# Substitutions in a nanobody designed against a Delftia HNH endonuclease

## The starting design

The starting design was a 113-residue nanobody (VHH) modelled against an HNH endonuclease from Delftia, or possibly one domain of it. Nothing was measured in the lab: the structures were computed, and each effect was judged from the predicted interface.

Target sequence: MNEEIERLRTALDYDPETGLLRWTKSMVGKKRRGDIAGSREKAGYRKLICFGKTYFVHRVAWMLHYGEPPPKIIDHINGVRDDNRIANLRGCTDSQNNMNRRPRRSGHGLKGVTNLPDGRFMAHVTKEGRSYYGGYFHTREAAARAYDFLAITHFGEFARLNFPDQRPTGHKES

Starting nanobody sequence: EVQLVESGGGVVQPGGSLRLSCVASRITVSSTYMAWYRQTPGNQRDWLATINTSGRLRYADSVKGRFTVSRDNAKNTVYLQMNSLRPEDTALYYCRDDSYGYWGQGTLVTVSS

In silico complex, binder last:
């Protein structure tokens, strides 16, 4: 049992259909019972402070919904970072043990991928101040793979790729 | 490629029961979070129930006590047992791999007199 998750349940309720967290009781800082918890920050995520700690709303949603610590990365499928409905969230766990399904390296965004207002993703390369477009995709991963192809086209064997294991020259770093 | 195939939908009278099945290929149902959702026309897909990797279950309030999720690892299958069905349970029912966001195609359940 995770004590942090159970402590959060005393103060917050998650509705997976709306994606909203609401306070279950009045808290310090004029947080009243029933109010929507969290506020939108500049990058589009929602954050809150609860029990002296700062949390991303999507990570609390995961914890309350699944009852387990969130994975390192939780993705917003439609690219709308404050849309925290459970159907719009997905994670990646090492326990899946599927080599073809491994995400990009953690901690960084995918190269050459731009979120569009309609929830799609655009692949692009910038070279010497000029942008080259690689298409529109429904997932960040697909756009990232399109970027890799476009990057090889423009930078050759020295392209820095999102997925270097799939370099078309046949040479791979393991 | 990952495939989730739902089956078991049909027409049933109020108060009746149905059991839905979700057979997975190219993933192991015990190694991911598996969930059931439903969708009525003009609405988003609503979460109903989840089974996590350890077998922990969670249910939406609207179905708690009436619906039960189970998993058969040998058949790589997740089930939704639906009891005491009501007309408002009429919907297209989906299985989802919540860890990766893959959806099945859905199976239709109609509860009517």
């Amino acid at each position: 049992m995770n004590e942090e998750i159970e402590r959060l349940r005393t103060a917050l309720d998650y509705d997976p259909e709306t994606g909203l967290l609401r306070w279950t009781k009045s808290m310090v800082g004029k947080k009243r019972r029933g109010d929507i918890a969290g506020s939108r920050e500049k990058a589009g995520y929602r954050k809150l402070i609860c029990f002296g700690k700062t949390y991303f709303v999507h990570r609390v949603a995961w914890m309350l919904h699944y009852g387990e610590p969130p994975p390192k990365i939780i993705d917003h499928i439609n690219g709308v970072r404050d849309d925290n409905r459970i159907a719009n969230l997905r994670g990646c766990t090492d326990s899946q043990n599927n080599m073809n399904r491994r995400p990009r390296r953690s901690g960084h965004g995918l190269k050459g991928v731009t979120n569009l207002p309609d929830g799609r993703f655009m692949a692009h390369v910038t070279k010497e101040g000029r942008s080259y477009y690689g298409g529109y995709f429904h997932t960040r991963e697909a756009a990232a793979r399109a970027y890799d192809f476009l990057a090889i086209t423009h930078f050759g064997e020295f392209a820095r790729l999102n997925f270097p294991d799939q370099r078309p020259t046949g040479h791979k770093e393991s | 490629e990952v495939q989730l195939v739902e089956s078991g939908g049909g027409v049933v009278q109020p108060g009746g029961s149905l059991r839905l099945s979700c057979v997975a290929s190219r993933i192991t149902v015990s190694s991911t979070y598996m969930a059931w959702y439903r969708q009525t026309p003009g609405n988003q897909r609503d979460w109903l129930a989840t089974i996590n990797t350890s077998g922990r279950l969670r249910y939406a309030d609207s179905v708690k006590g009436r619906f039960t999720v189970s998993r058969d690892n040998a058949k790589n299958t997740v089930y939704l047992q639906m009891n005491s069905l009501r007309p408002e349970d009429t919907a297209l029912y989906y299985c989802r791999d919540d860890s990766y966001g893959y959806w099945g195609q859905g199976t239709l359940v109609t509860v009517s007199s």

Numbering runs sequentially along each chain and follows no antibody scheme.

The nanobody used both its framework and its three complementarity-determining regions (CDRs). Tyr33 in CDR1, Thr50 and Arg58 in CDR2, and Asp98 in CDR3 gathered around a helix bearing the target's Trp62, His65 and Tyr66. Framework residues Tyr37, Trp47 and Trp103 covered the target's Pro16, His65, Ile86 and Ala87, while Gln44 and Asp46 lay by its Glu17. From CDR3, Arg96 and Ser99 reached the target's backbone between Ile86 and Gly91.

Each mutant was made from the working design, meaning the best so far, and compared with it.

## p.Asp98Ile

The binder's Asp98, in CDR3, lay against the target's Tyr66 and hydrogen-bonded to it. With isoleucine there, the mutant came out far behind in the prediction and had no reliable pose. Isoleucine is similar in size but cannot accept a hydrogen bond, so losing that polar link probably mattered.

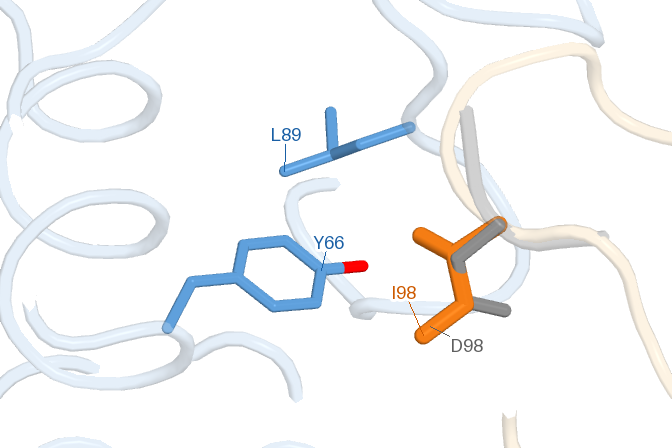
The p.Asp98Ile substitution overlaid on the earlier pose, with the old side chain gray, the new one orange, and target Tyr66 and Leu89 blue. Dashes in these pictures mark polar contacts in a single prediction; a bond that most other predictions lack is treated as absent in the text.

## p.Arg96Trp

Arg96, also in CDR3, rested on the target's Ala87 and hydrogen-bonded to the backbone of Ile86, Ala87 and Leu89. The prediction put the tryptophan mutant far behind, and its placement was uncertain. Arginine's guanidinium group can donate to several backbone carbonyls at once, an arrangement that a rigid indole probably could not reproduce.

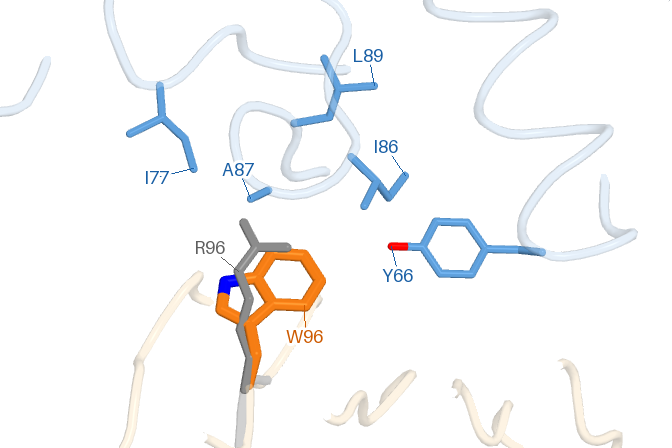
The p.Arg96Trp substitution overlaid on the earlier pose, near target Ile86, Ala87 and Leu89.

## p.Arg58Tyr

In CDR2, Arg58 lay along the target's His65 and formed a hydrogen bond with it. Tyrosine left the design far behind in the prediction, with no dependable binding mode. Although tyrosine can form hydrogen bonds, its stiff, neutral ring may have been a poor replacement for a flexible, charged chain.

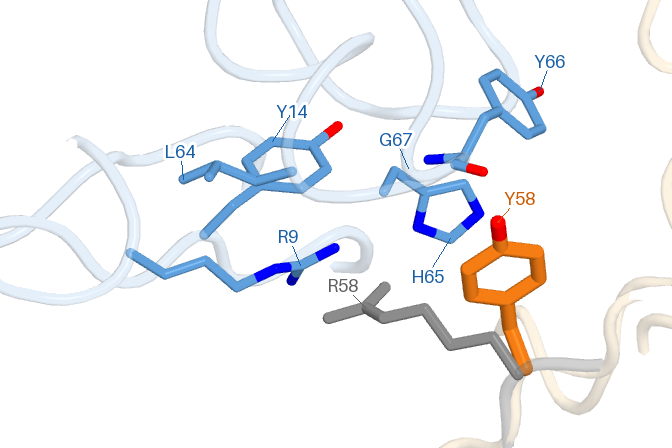
The p.Arg58Tyr substitution overlaid on the earlier pose, near target Arg9, Tyr14 and His65.

## p.Arg58Leu

Leucine took the place of the same arginine beside the target's His65. This mutant also came out far behind, and the model could not place it with confidence. A shorter, purely hydrocarbon side chain was apparently not enough, suggesting that reach or a charged tip counted here.

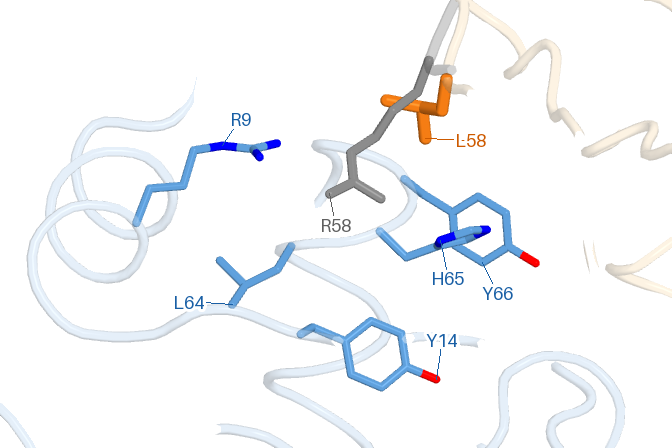
The p.Arg58Leu substitution near target Arg9, Tyr14 and His65.

## p.Tyr33Asn

Tyr33, in CDR1, touched the target's Trp62, Tyr66 and Glu68 and hydrogen-bonded to Glu68. The asparagine mutant came out ahead in the prediction and became the working design.

Asn33 gave up Trp62 but kept the Tyr66 contact and a hydrogen bond to Glu68. The pose shifted, and the binder's Thr53 now met Glu68 and hydrogen-bonded to it through its own backbone. Removing the bulky ring may have let CDR2 settle closer to the target.

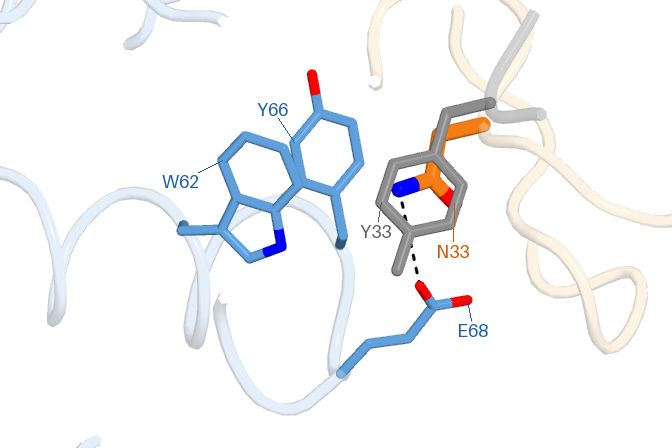
The p.Tyr33Asn substitution beside target Trp62, Tyr66 and Glu68.

## p.Ser99Phe

Ser99, in CDR3, formed a backbone-to-backbone hydrogen bond with Gly91 in a target strand. Phenylalanine fell far behind in the prediction, yielding no trustworthy pose. A backbone bond does not directly need the serine side chain, but a large ring may have crowded the close approach it requires.

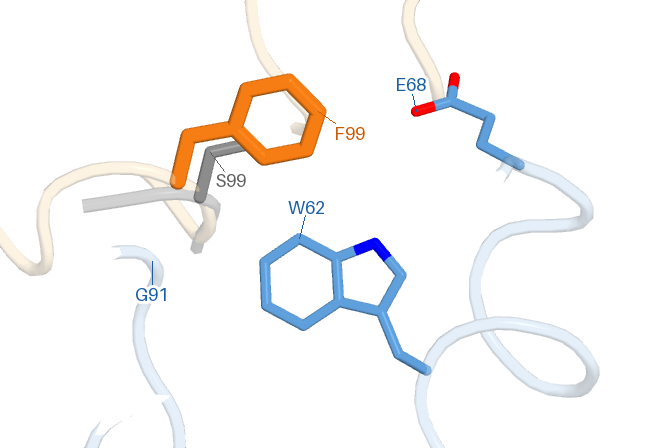
The p.Ser99Phe substitution overlaid on the earlier pose, near target Trp62, Glu68 and Gly91.

## p.Arg96Ile

Isoleucine replaced the CDR3 arginine that bonded to the backbone of the target's Ile86, Ala87 and Leu89. The mutant came out far behind, without a settled position on the target. Since both a large and a compact hydrophobic residue fared badly, the likely problem was the loss of arginine's hydrogen bonds rather than size alone.

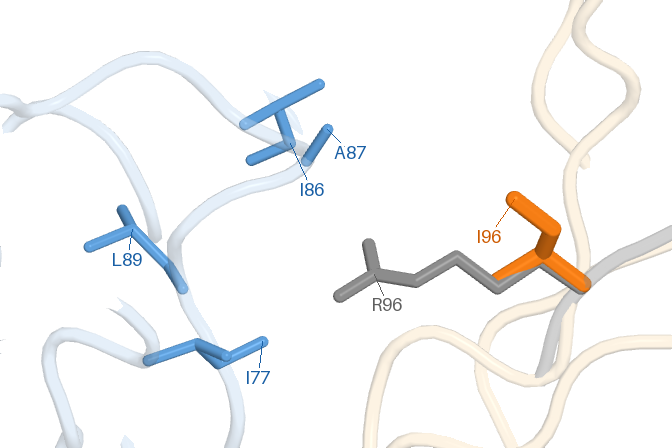
The p.Arg96Ile substitution overlaid on the earlier pose, near target Ile86, Ala87 and Leu89.

## p.Asn33Ser

The working design's Asn33 touched the target's Tyr66 and hydrogen-bonded to Glu68. Shortening it to serine put the mutant far behind in the prediction, and no convincing pose emerged. Serine was probably too small to cover Tyr66 or reach Glu68, so shrinking this position helped only up to a point.

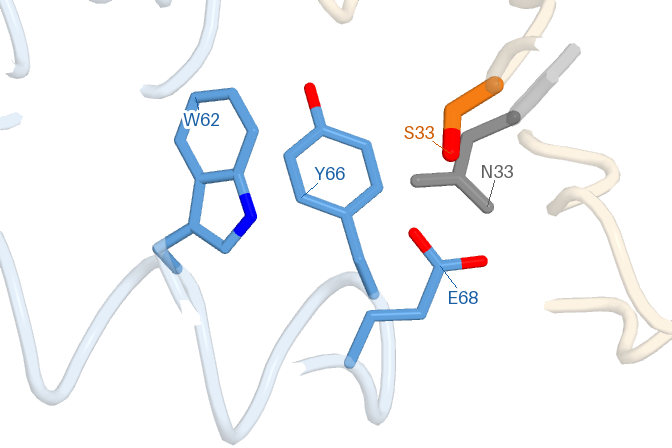
The p.Asn33Ser substitution beside target Trp62, Tyr66 and Glu68.

## p.Asp98Arg

Here the CDR3 aspartate bonded to the target's Tyr66 became arginine. In the prediction this mutant trailed far behind, with its pose unresolved. Arginine is longer, reverses the charge and, like isoleucine, accepts no hydrogen bonds through its side chain. Both results were consistent with a need for a compact acceptor beside the tyrosine hydroxyl.

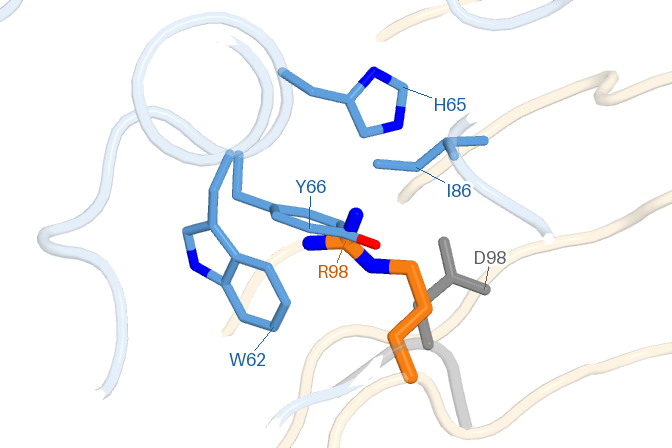
The p.Asp98Arg substitution overlaid on the earlier pose, near target Trp62, His65 and Tyr66.

## p.Ser99Gly

Glycine removed the side chain from Ser99, whose backbone paired with the target's Gly91. The mutant came out far behind in the prediction. The pose shifted but the Gly91 bond survived, so the contacts did not explain the drop. Glycine may have made CDR3 too flexible, whereas phenylalanine may have been too bulky.

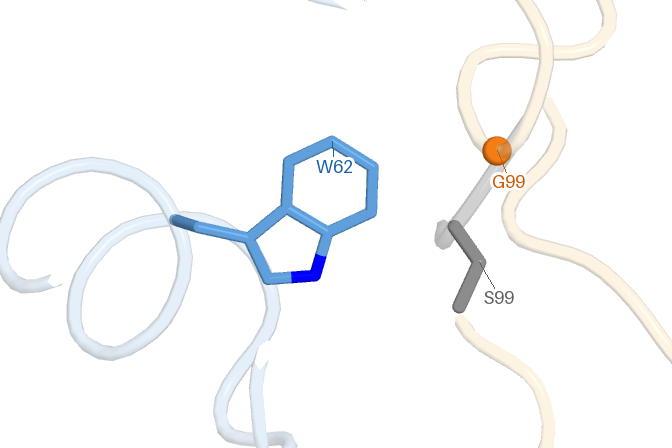
The p.Ser99Gly substitution, shown with target Trp62.

## p.Asn52His

In the working design, Asn52 of CDR2 hydrogen-bonded to the backbone of the target's Tyr66 and leaned against Glu68. Histidine landed far behind in the prediction and could not be placed reliably. Its ring can also donate a hydrogen bond, but was perhaps too large or wrongly angled for a spot so near the target's backbone.

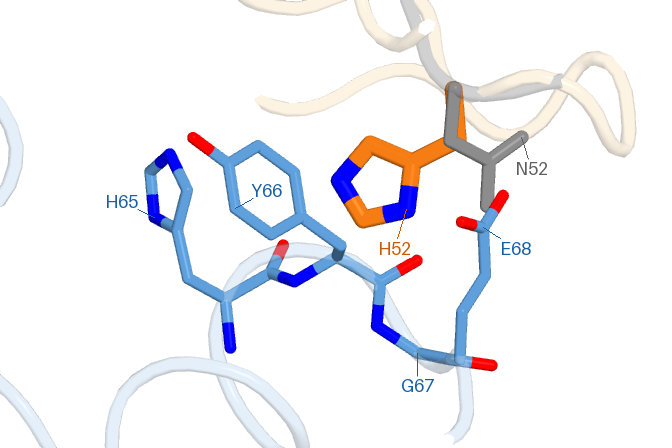
The p.Asn52His substitution overlaid on the earlier pose, near target Tyr66, Gly67 and Glu68.

## p.Asn33Ile

Isoleucine replaced Asn33, the CDR1 residue touching the target's Tyr66 and bonded to Glu68. This mutant came out far ahead in the prediction and was carried forward as the working design.

Ile33 made no hydrogen bond to Glu68, but it nestled against Trp62, Tyr66 and Glu68. As the pose shifted, the binder's Asp46 came against the target's Glu17, and Thr50 lost a hydrogen bond to His65. The binder's Arg58 exchanged a bond to the target's Tyr14 backbone for one to the His65 backbone.

Isoleucine probably suited the two aromatic rings, restoring the Trp62 contact without tyrosine's bulk. Its advantage over asparagine suggested that a good nonpolar fit mattered more here than a hydrogen bond.

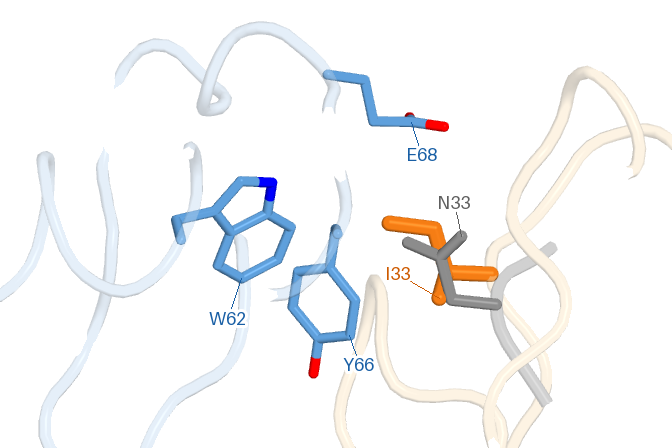
The p.Asn33Ile substitution beside target Trp62, Tyr66 and Glu68.

## p.Ile33Val

Valine trimmed one carbon from Ile33, which touched the target's Trp62, Tyr66 and Glu68. The mutant came out behind in the prediction, so isoleucine stayed. Val33 reached only Tyr66, and in the shifted pose the binder's Asn52 met Glu68. Valine was likely a little too short to span the site.

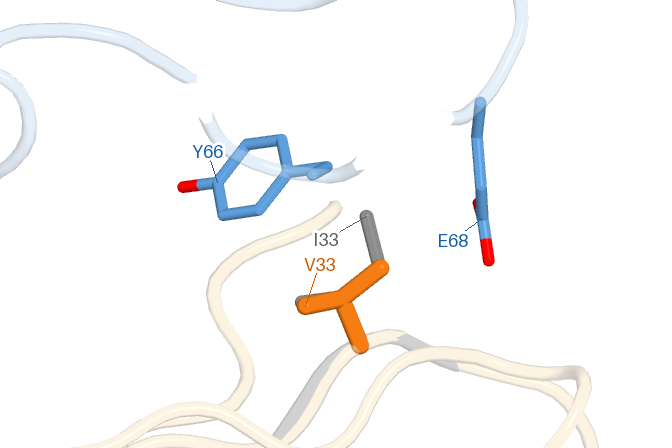
The p.Ile33Val substitution near target Tyr66 and Glu68, with the old binder overlaid on the new pose.

## p.Arg58Lys

By this stage Arg58 rested on the target's His65, bonded to its side chain and backbone, and sat near the like-charged Arg9. Lysine came out about level in the prediction, and arginine was kept.

The pose shifted, and Lys58 lost the hydrogen bonds while staying against His65 and near Arg9. Those bonds therefore seemed dispensable in this design. A long, flexible, positively charged chain may be what tyrosine and leucine lacked, although they were tried before position 33 changed.

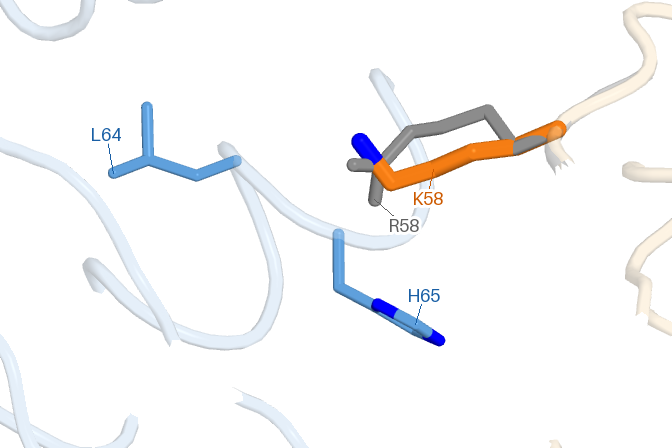
The p.Arg58Lys substitution near target Leu64 and His65, with the old binder overlaid on the new pose.

## p.Tyr102Phe

Tyr102, in CDR3, had no consistent contact with the target. Removing its hydroxyl left the prediction essentially unchanged, and the substitution was not kept. Although the pose shifted, Phe102 found no lasting partner either, so there was probably little to gain or lose.

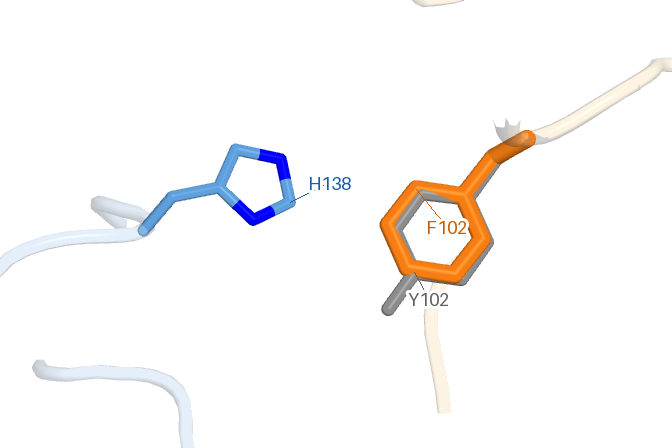
The p.Tyr102Phe substitution with target His138, the old binder being overlaid on the new pose.

## p.Tyr102Gln

Glutamine replaced the same unengaged tyrosine with a flexible polar chain. The mutant came out about even with the working design, which stayed as it was. Gln102 only grazed the target's Glu157, suggesting that this position lay outside the core interface.

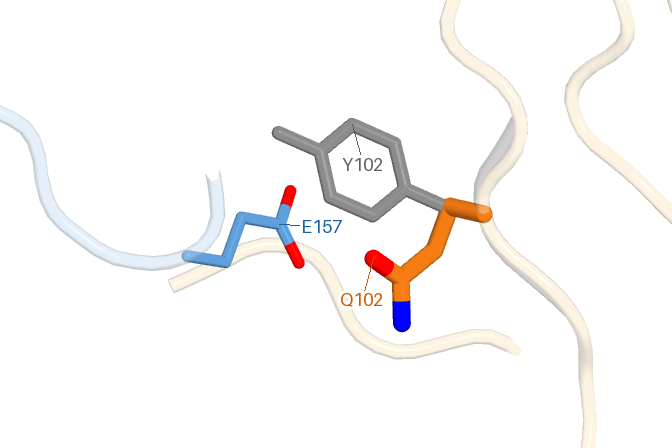
The p.Tyr102Gln substitution near target Glu157, with the old binder overlaid on the new pose.

## The resulting design

The best design overall differed from the start only by p.Tyr33Ile, reached by way of asparagine. It came out far ahead of the start in the prediction, with a confidently modelled interface.

Final nanobody sequence: EVQLVESGGGVVQPGGSLRLSCVASRITVSSTIMAWYRQTPGNQRDWLATINTSGRLRYADSVKGRFTVSRDNAKNTVYLQMNSLRPEDTALYYCRDDSYGYWGQGTLVTVSS

The framework still covered the target's Pro16, His65, Ile86 and Ala87. In CDR2, Thr53 hydrogen-bonded to the target's Glu68 and Arg56 formed a salt bridge with its Glu6. The binder's Tyr100 lay against the target's Cys92 and Thr93.

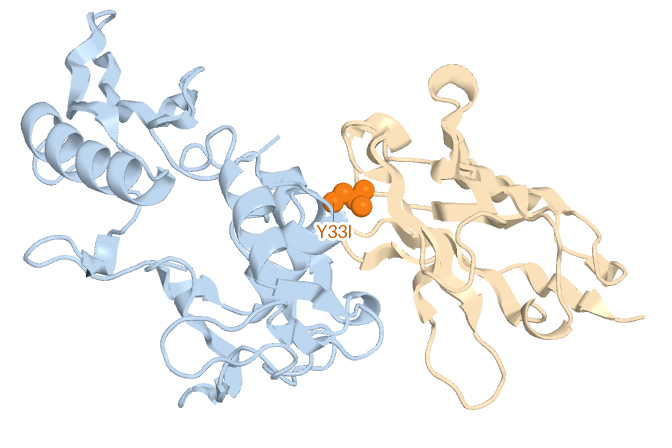
The whole final complex, with the target pale blue, the binder pale orange and the p.Tyr33Ile side chain as orange spheres.

## What this target wants from a binder

The predictions favored a medium-sized hydrophobic side chain at binder position 33, against the target's Trp62, Tyr66 and Glu68. Isoleucine fitted best, while tyrosine appeared too large, asparagine too polar, valine somewhat short and serine much too small.

Around that contact, they favored keeping specific polar residues: Arg96 for the target's backbone at Ile86, Ala87 and Leu89, Asp98 for its Tyr66, and Asn52 for the Tyr66 backbone. They also favored serine at 99, opposite the target's Gly91, and arginine or lysine at 58, along its His65. Position 102 tolerated both alternatives tried, and the framework contacts went untested.

The predictions argued against hydrophobic replacements at 58, 96 and 98, charge reversal at 98, histidine at 52, and either a bulky ring or glycine at 99.